# Side-chain replacements in an antibody against a HigA2-like protein

A surface that mixes hydrophobic and charged side chains poses a chemical problem: a binder must cover the nonpolar groups without stripping water from charges that it cannot pair. The site studied here, on a HigA2-like helix-turn-helix domain-containing protein from Gammaproteobacteria, was such a surface.

Target sequence: MANEIFDDVFDALEDDPVRRKNLKLRSQLMSEINAKINEGRQTQKELALILETTQPRVSALRKGKINGFRLDMLFDFSVRLGLNLSLSKVA

Starting antibody Fv: VH: EVQLVESGGGLVQPGGSLRLSCAASGFTLDEYFVHWVRQAPGKGLEWVASISLYNGKTSYADSVKGRFTISADTSKNTAYLQMNSLRAEDTAVYYCARDLYYYSPSSGLTIFFEYWGQGTLVTVSS VL: DIQMTQSPSSLSASVGDRVTITCRASQSINNRLAWYQQKPGKAPKLLIYSASTLESGVPSRFSGSRSGTDFTLTISSLQPEDFATYYCQQLYRVLSWTFGQGTKVEIK

All structures and changes in binding described here were predicted by computation, and none was measured. The prefixes H: and L: mark the antibody's heavy and light chains, each numbered sequentially; residues without a prefix belong to the target. Each candidate was built on, and compared with, the best design so far.

## H:Ile111Glu

H:Ile111Glu ranked far lower than the starting design. In CDR-H3, the isoleucine had rested against Leu13, whereas the glutamate variant could not be placed reliably on the target. Burying a carboxylate beside a leucine was probably too costly.

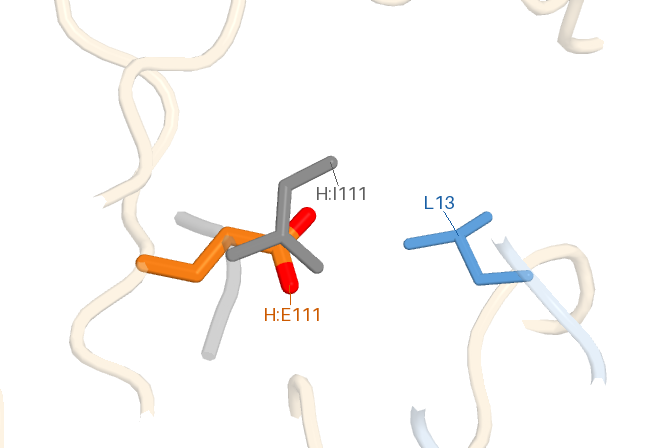
H:Ile111Glu beside Leu13, overlaid on the earlier pose, with the old side chain gray, the new one orange and target residues blue. The close-ups each come from a single predicted structure, whose polar contacts are dashed; the text goes by what most predictions agree on, which may be fewer bonds.

## H:Gly108Leu

The replacement H:Gly108Leu was expected to reduce affinity. This CDR-H3 glycine had only grazed Ile5, and leucine left the binding mode uncertain. The loop may have needed glycine's small size or backbone freedom.

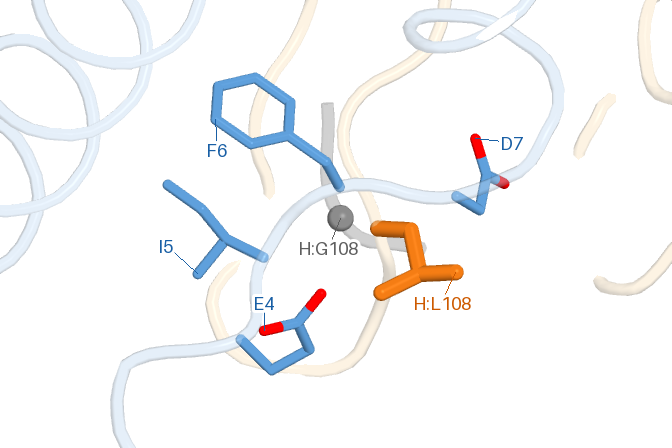
H:Gly108Leu with Glu4, Ile5, Phe6 and Asp7.

## H:Leu109Gly

With H:Leu109Gly, predicted binding was essentially unchanged, and leucine was retained. In CDR-H3, it had contacted Phe6, Phe10 and Leu23 and formed a main-chain hydrogen bond with Ile5. Glycine bonded to the Val9 backbone instead, while H:Tyr101 and H:Ile111 gained packing against Val9, perhaps offsetting the losses.

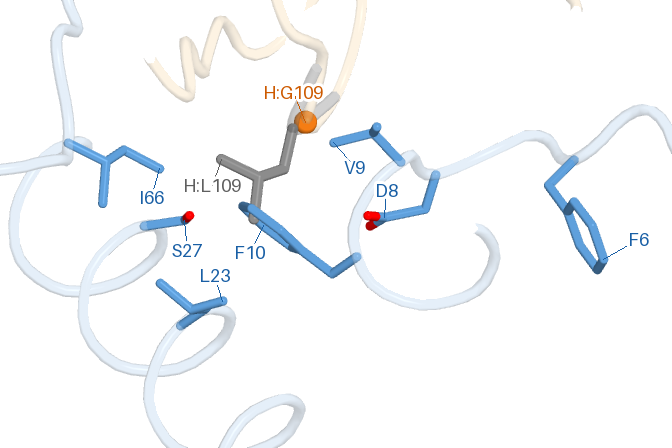
H:Leu109Gly among target residues including Phe6, Val9, Phe10 and Leu23.

## H:Phe33Arg

The H:Phe33Arg candidate was predicted to bind far more tightly and became the best design so far. At this CDR-H1 position, arginine preserved phenylalanine's contact with Leu13 and added a salt bridge to Glu14. Its aliphatic stem and charged tip apparently suited a hydrophobic residue adjoining an acidic one.

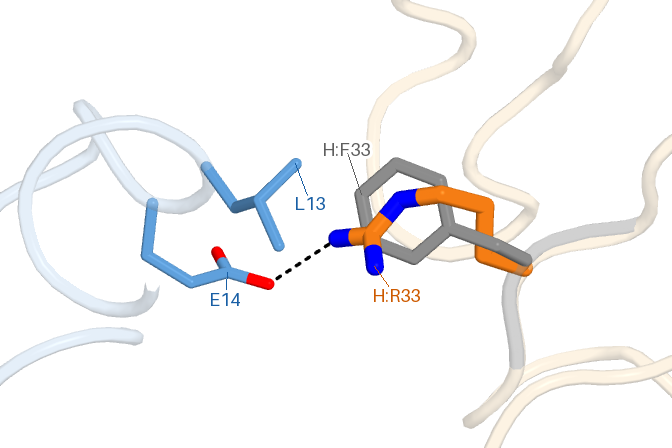
H:Phe33Arg with Leu13 and Glu14.

## L:Val94Asp

The modelled interaction became weaker with L:Val94Asp. Valine in CDR-L3 had covered Val9, Ala12 and Leu13, but aspartate made no lasting contact. Although similar in size, it probably favored water over this nonpolar patch.

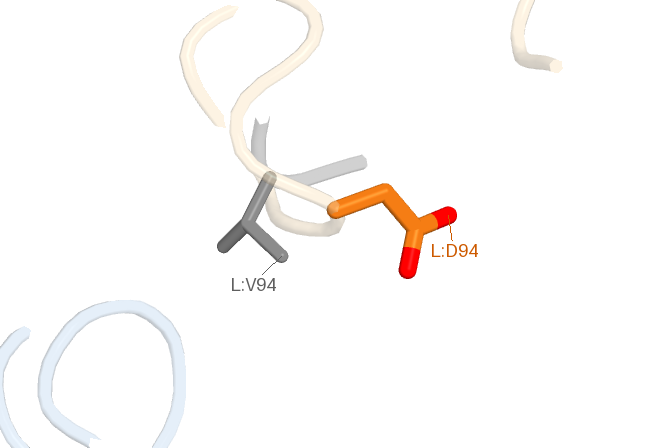
L:Val94Asp, with the earlier binder overlaid on the new pose and no target residue near enough to draw.

## L:Tyr49Asn

The framework replacement L:Tyr49Asn ranked lower. By this stage the tyrosine only brushed Lys63 and Lys65, and asparagine lost even that. The ring may have supported the edge of the interface, but such light contacts did not fully explain the result.

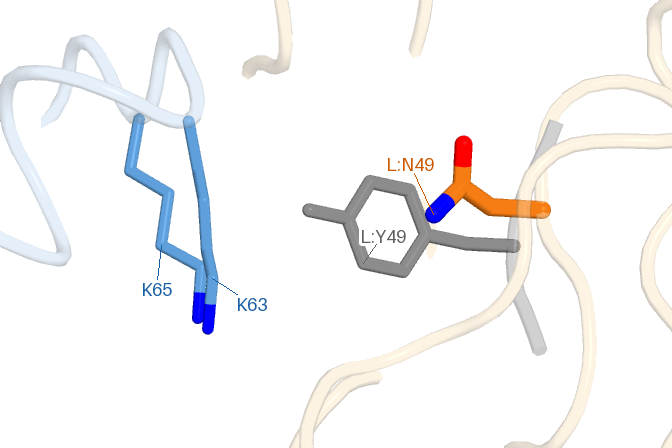
L:Tyr49Asn near Lys63 and Lys65.

## H:Leu109Pro

H:Leu109Pro was expected to enhance affinity and was carried forward. Leucine's packing had by now narrowed to Phe10, a contact that proline maintained. Elsewhere in CDR-H3, H:Tyr103 exchanged contact with Ser27 for a hydrogen bond to Ser31, and H:Tyr101 reached Val9. Since glycine had also been tolerated, loop shape plausibly mattered more here than side-chain bulk.

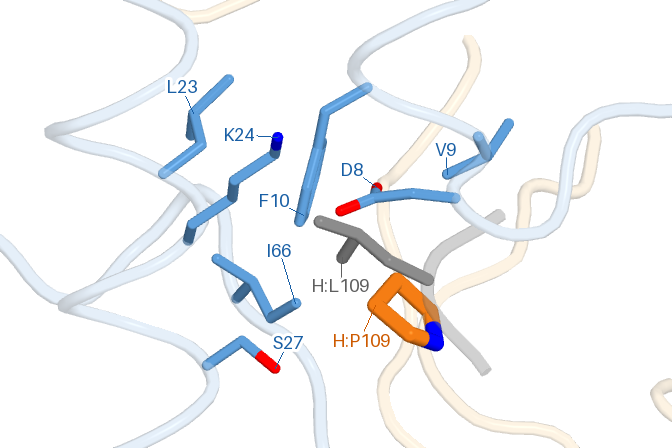
H:Leu109Pro with nearby residues including Val9, Phe10, Leu23 and Ser27.

## H:Tyr54Ser

Weaker binding was predicted for H:Tyr54Ser. The CDR-H2 tyrosine had hydrogen-bonded to Asp16 and lain against both Asp16 and Arg19; serine merely skimmed Glu14 and Arg19. A hydroxyl without the ring's reach and surface seemed insufficient.

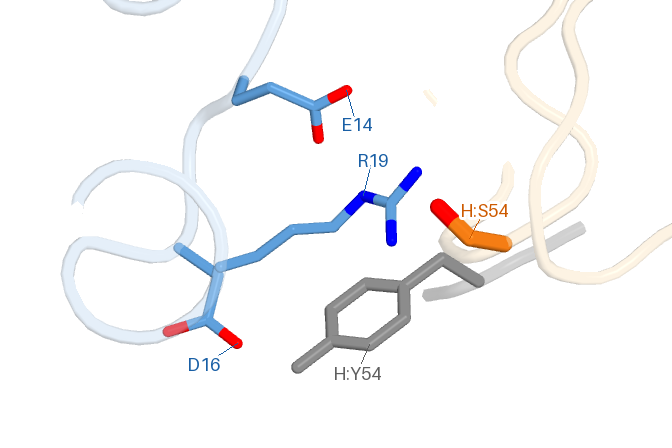
H:Tyr54Ser with Glu14, Asp16 and Arg19.

## H:Glu31Asn, H:Tyr32Ala and H:Arg33Leu

Together, H:Glu31Asn, H:Tyr32Ala and H:Arg33Leu made the modelled interaction much weaker. In CDR-H1, asparagine gave up glutamate's salt bridges to Arg19, Arg26 and Arg70, and alanine lost tyrosine's contact with Asn67. Leucine still met Leu13 but could not pair with Glu14. Lost charge pairing was a likely cause, although the individual contributions could not be separated.

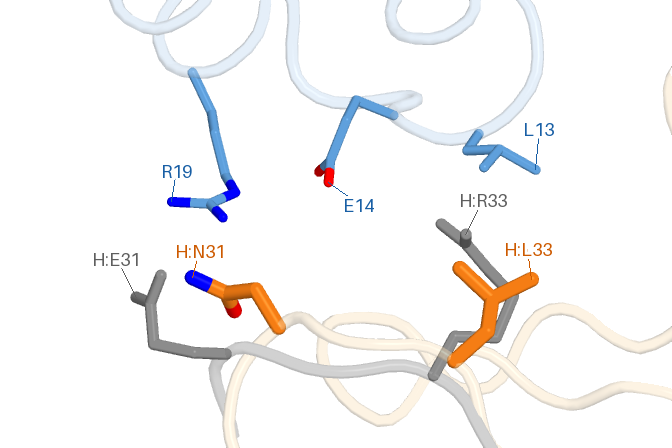
H:Glu31Asn and H:Arg33Leu with Leu13, Glu14 and Arg19, the earlier binder overlaid on the new pose.

## H:Tyr32Glu, H:Arg33Leu and L:Arg93Asn

The candidate combining H:Tyr32Glu, H:Arg33Leu and L:Arg93Asn ranked far lower. No dependable complex emerged. H:Tyr32 had contacted Asn67 and H:Arg33 had engaged Leu13 and Glu14, whereas L:Arg93 in CDR-L3 had no stable target partner. This pointed toward the heavy-chain replacements without isolating either.

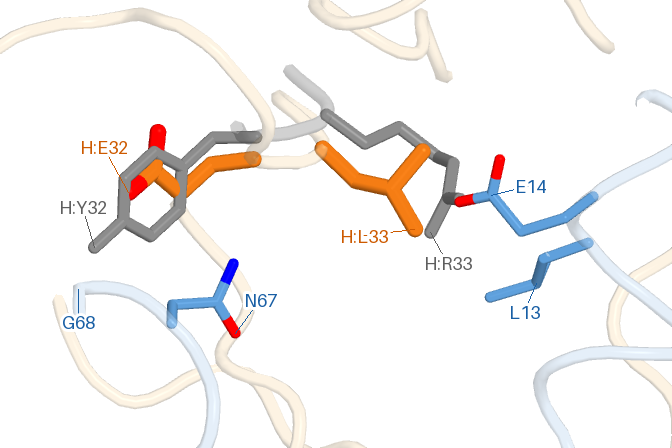
H:Tyr32Glu and H:Arg33Leu with Leu13, Glu14, Asn67 and Gly68.

## H:Tyr32Phe, H:Tyr101Asn and H:Tyr102Phe

A large reduction in affinity was expected from H:Tyr32Phe, H:Tyr101Asn and H:Tyr102Phe. The resulting pose was uncertain. H:Tyr101 had packed against Val9, Phe10, Leu13, Leu23 and Ile66, with hydrogen bonds to Glu14 and, through its backbone, to Ile66 and Asn67. H:Tyr32 had met Asn67, and H:Tyr102 had lightly touched Lys63, Gly64 and Ile66. Because those two positions stayed aromatic, loss of the H:Tyr101 ring was the likeliest, though unproven, cause.

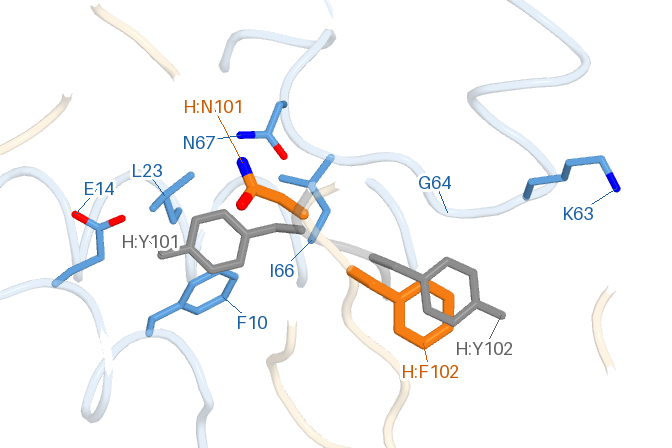
H:Tyr101Asn and H:Tyr102Phe overlaid on the earlier pose, with residues including Phe10, Glu14, Leu23 and Ile66.

## H:Asn55Gln

With H:Asn55Gln, the antibody was predicted to bind more weakly. The CDR-H2 amide switched its hydrogen bond from Asp15 to the backbone of Asp16. H:Lys57 gained a salt bridge to Asp15, but H:Asp30 lost its own to Arg70, suggesting that the extra methylene shifted the wider fit.

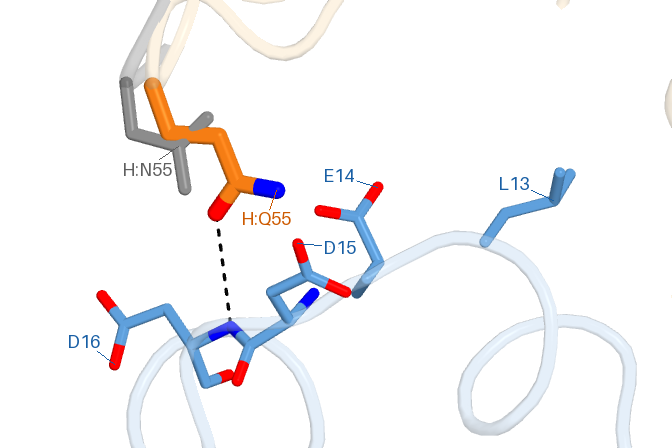
H:Asn55Gln beside Leu13, Glu14, Asp15 and Asp16.

## H:Leu29Phe, H:Ser107Asp and L:Ser56Glu

The combination of H:Leu29Phe, H:Ser107Asp and L:Ser56Glu ranked higher, and all three were kept. Neither heavy-chain position, in CDR-H1 and CDR-H3 respectively, held a persistent target contact before or after. In CDR-L2, serine had grazed Lys63 and Lys65, while glutamate grazed Ser59 and Lys63. These contacts did not explain the gain; internal packing or longer-range attraction to the lysines may have contributed.

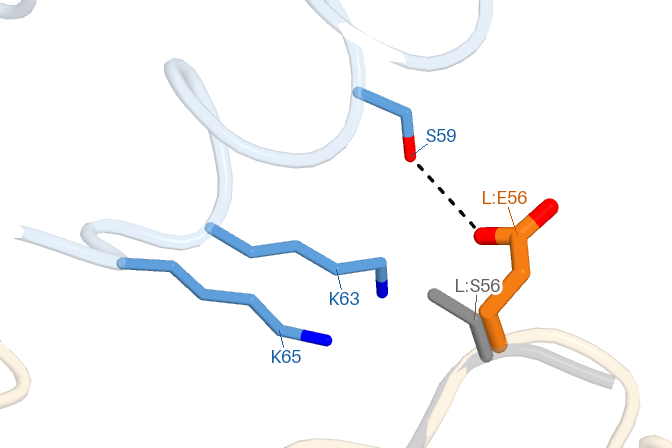
L:Ser56Glu with Ser59, Lys63 and Lys65.

## L:Tyr92Asn

L:Tyr92Asn weakened the modelled interaction. The CDR-L3 ring had leaned on Ile5, whereas asparagine found no regular partner, presumably being too short and polar to cover that side chain.

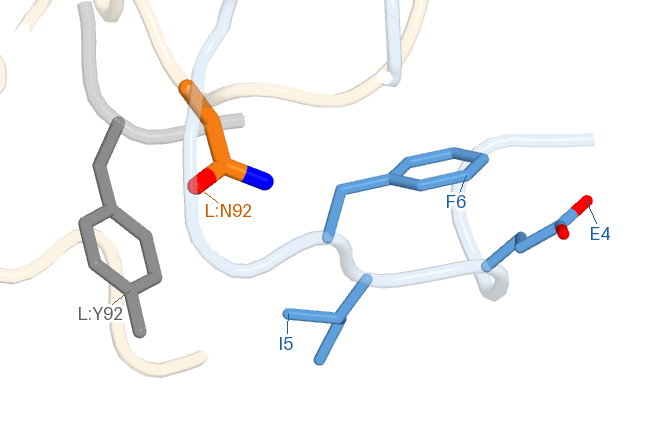
L:Tyr92Asn near Glu4, Ile5 and Phe6.

## L:Glu55Gln

The L:Glu55Gln candidate ranked about level and was not adopted. A salt bridge from CDR-L2 to Lys65 dwindled to a glancing contact. It may have been dispensable because H:Glu114 also paired with that lysine.

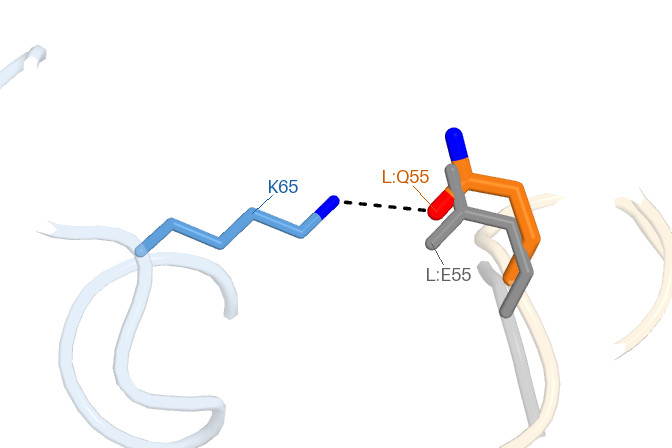
L:Glu55Gln beside Lys65.

## L:Asn30Leu

Little change in affinity was expected from L:Asn30Leu, so asparagine remained. Neither residue at this CDR-L1 position engaged the target steadily, consistent with a location outside the working interface.

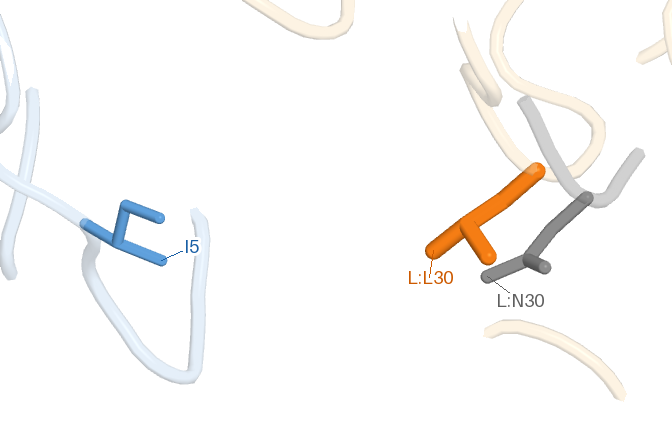
L:Asn30Leu with Ile5.

## H:Arg33Val

Much weaker binding was predicted for H:Arg33Val. Valine lost both the packing against Leu13 and the salt bridge to Glu14, which it scarcely reached. New hydrogen bonds to Glu14 from H:Ser52 and H:Asn55 apparently could not compensate, supporting the inference that this position favored length combined with positive charge.

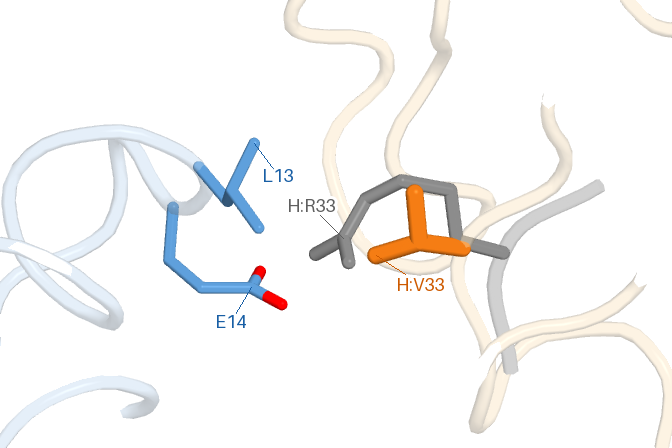
H:Arg33Val with Leu13 and Glu14.

## H:Tyr54Gly, H:Tyr103Ser and L:Leu95Met

The candidate carrying H:Tyr54Gly, H:Tyr103Ser and L:Leu95Met ranked lower. Glycine gave up contact with Asp16 and Arg19, and methionine in CDR-L3 lost leucine's contact with Leu13. Serine kept the backbone bond to Gly64 and packing against Ile66, but hydrogen-bonded to Ser27 instead of Ser31. The earlier H:Tyr54Ser result suggested that removing that ring contributed, though its share here was unknown.

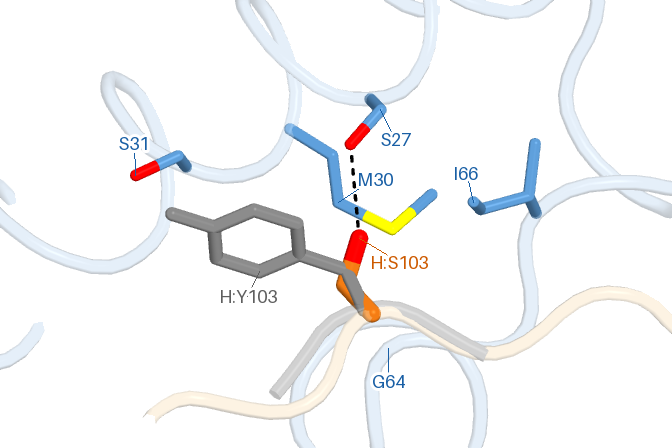
H:Tyr103Ser with Ser27, Met30, Ser31, Gly64 and Ile66.

## The resulting design and what the target favored

The best design overall carried H:Leu29Phe, H:Phe33Arg, H:Ser107Asp, H:Leu109Pro and L:Ser56Glu. It ranked far higher than the starting antibody, and its interface was modelled with confidence.

Final sequence: VH: EVQLVESGGGLVQPGGSLRLSCAASGFTFDEYRVHWVRQAPGKGLEWVASISLYNGKTSYADSVKGRFTISADTSKNTAYLQMNSLRAEDTAVYYCARDLYYYSPSDGPTIFFEYWGQGTLVTVSS VL: DIQMTQSPSSLSASVGDRVTITCRASQSINNRLAWYQQKPGKAPKLLIYSASTLEEGVPSRFSGSRSGTDFTLTISSLQPEDFATYYCQQLYRVLSWTFGQGTKVEIK

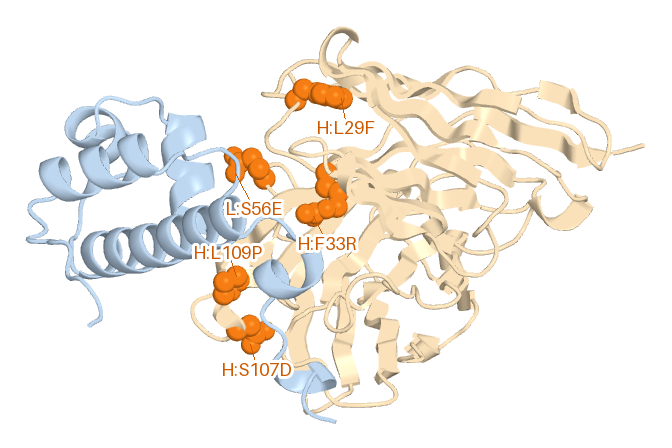
The final complex, with the target pale blue, the binder pale orange and side chains that differ from the start as orange spheres.

The predictions favored a hydrophobic center bordered by matched charges. The clearest preference was for arginine at H:33, spanning Leu13 and Glu14, while nearby H:Glu31 paired with Arg19 and Arg26. At the center, aromatic H:Tyr101 lay against Phe10, Leu23 and Ile66, although it and H:Glu31 were only replaced alongside other residues. Nonpolar H:Ile111 and L:Val94 suited the patch around Val9 and Leu13. Tyrosine was favored at H:54, L:49 and L:92, the shorter amide at H:55, and glycine followed by proline at H:108 and H:109.

The predictions disfavored acidic side chains against the nonpolar patch, uncharged residues at H:33, added bulk at H:108, and small residues in place of those tyrosines. By contrast, removing the charge at L:55 or placing leucine at L:30 made little difference to predicted binding.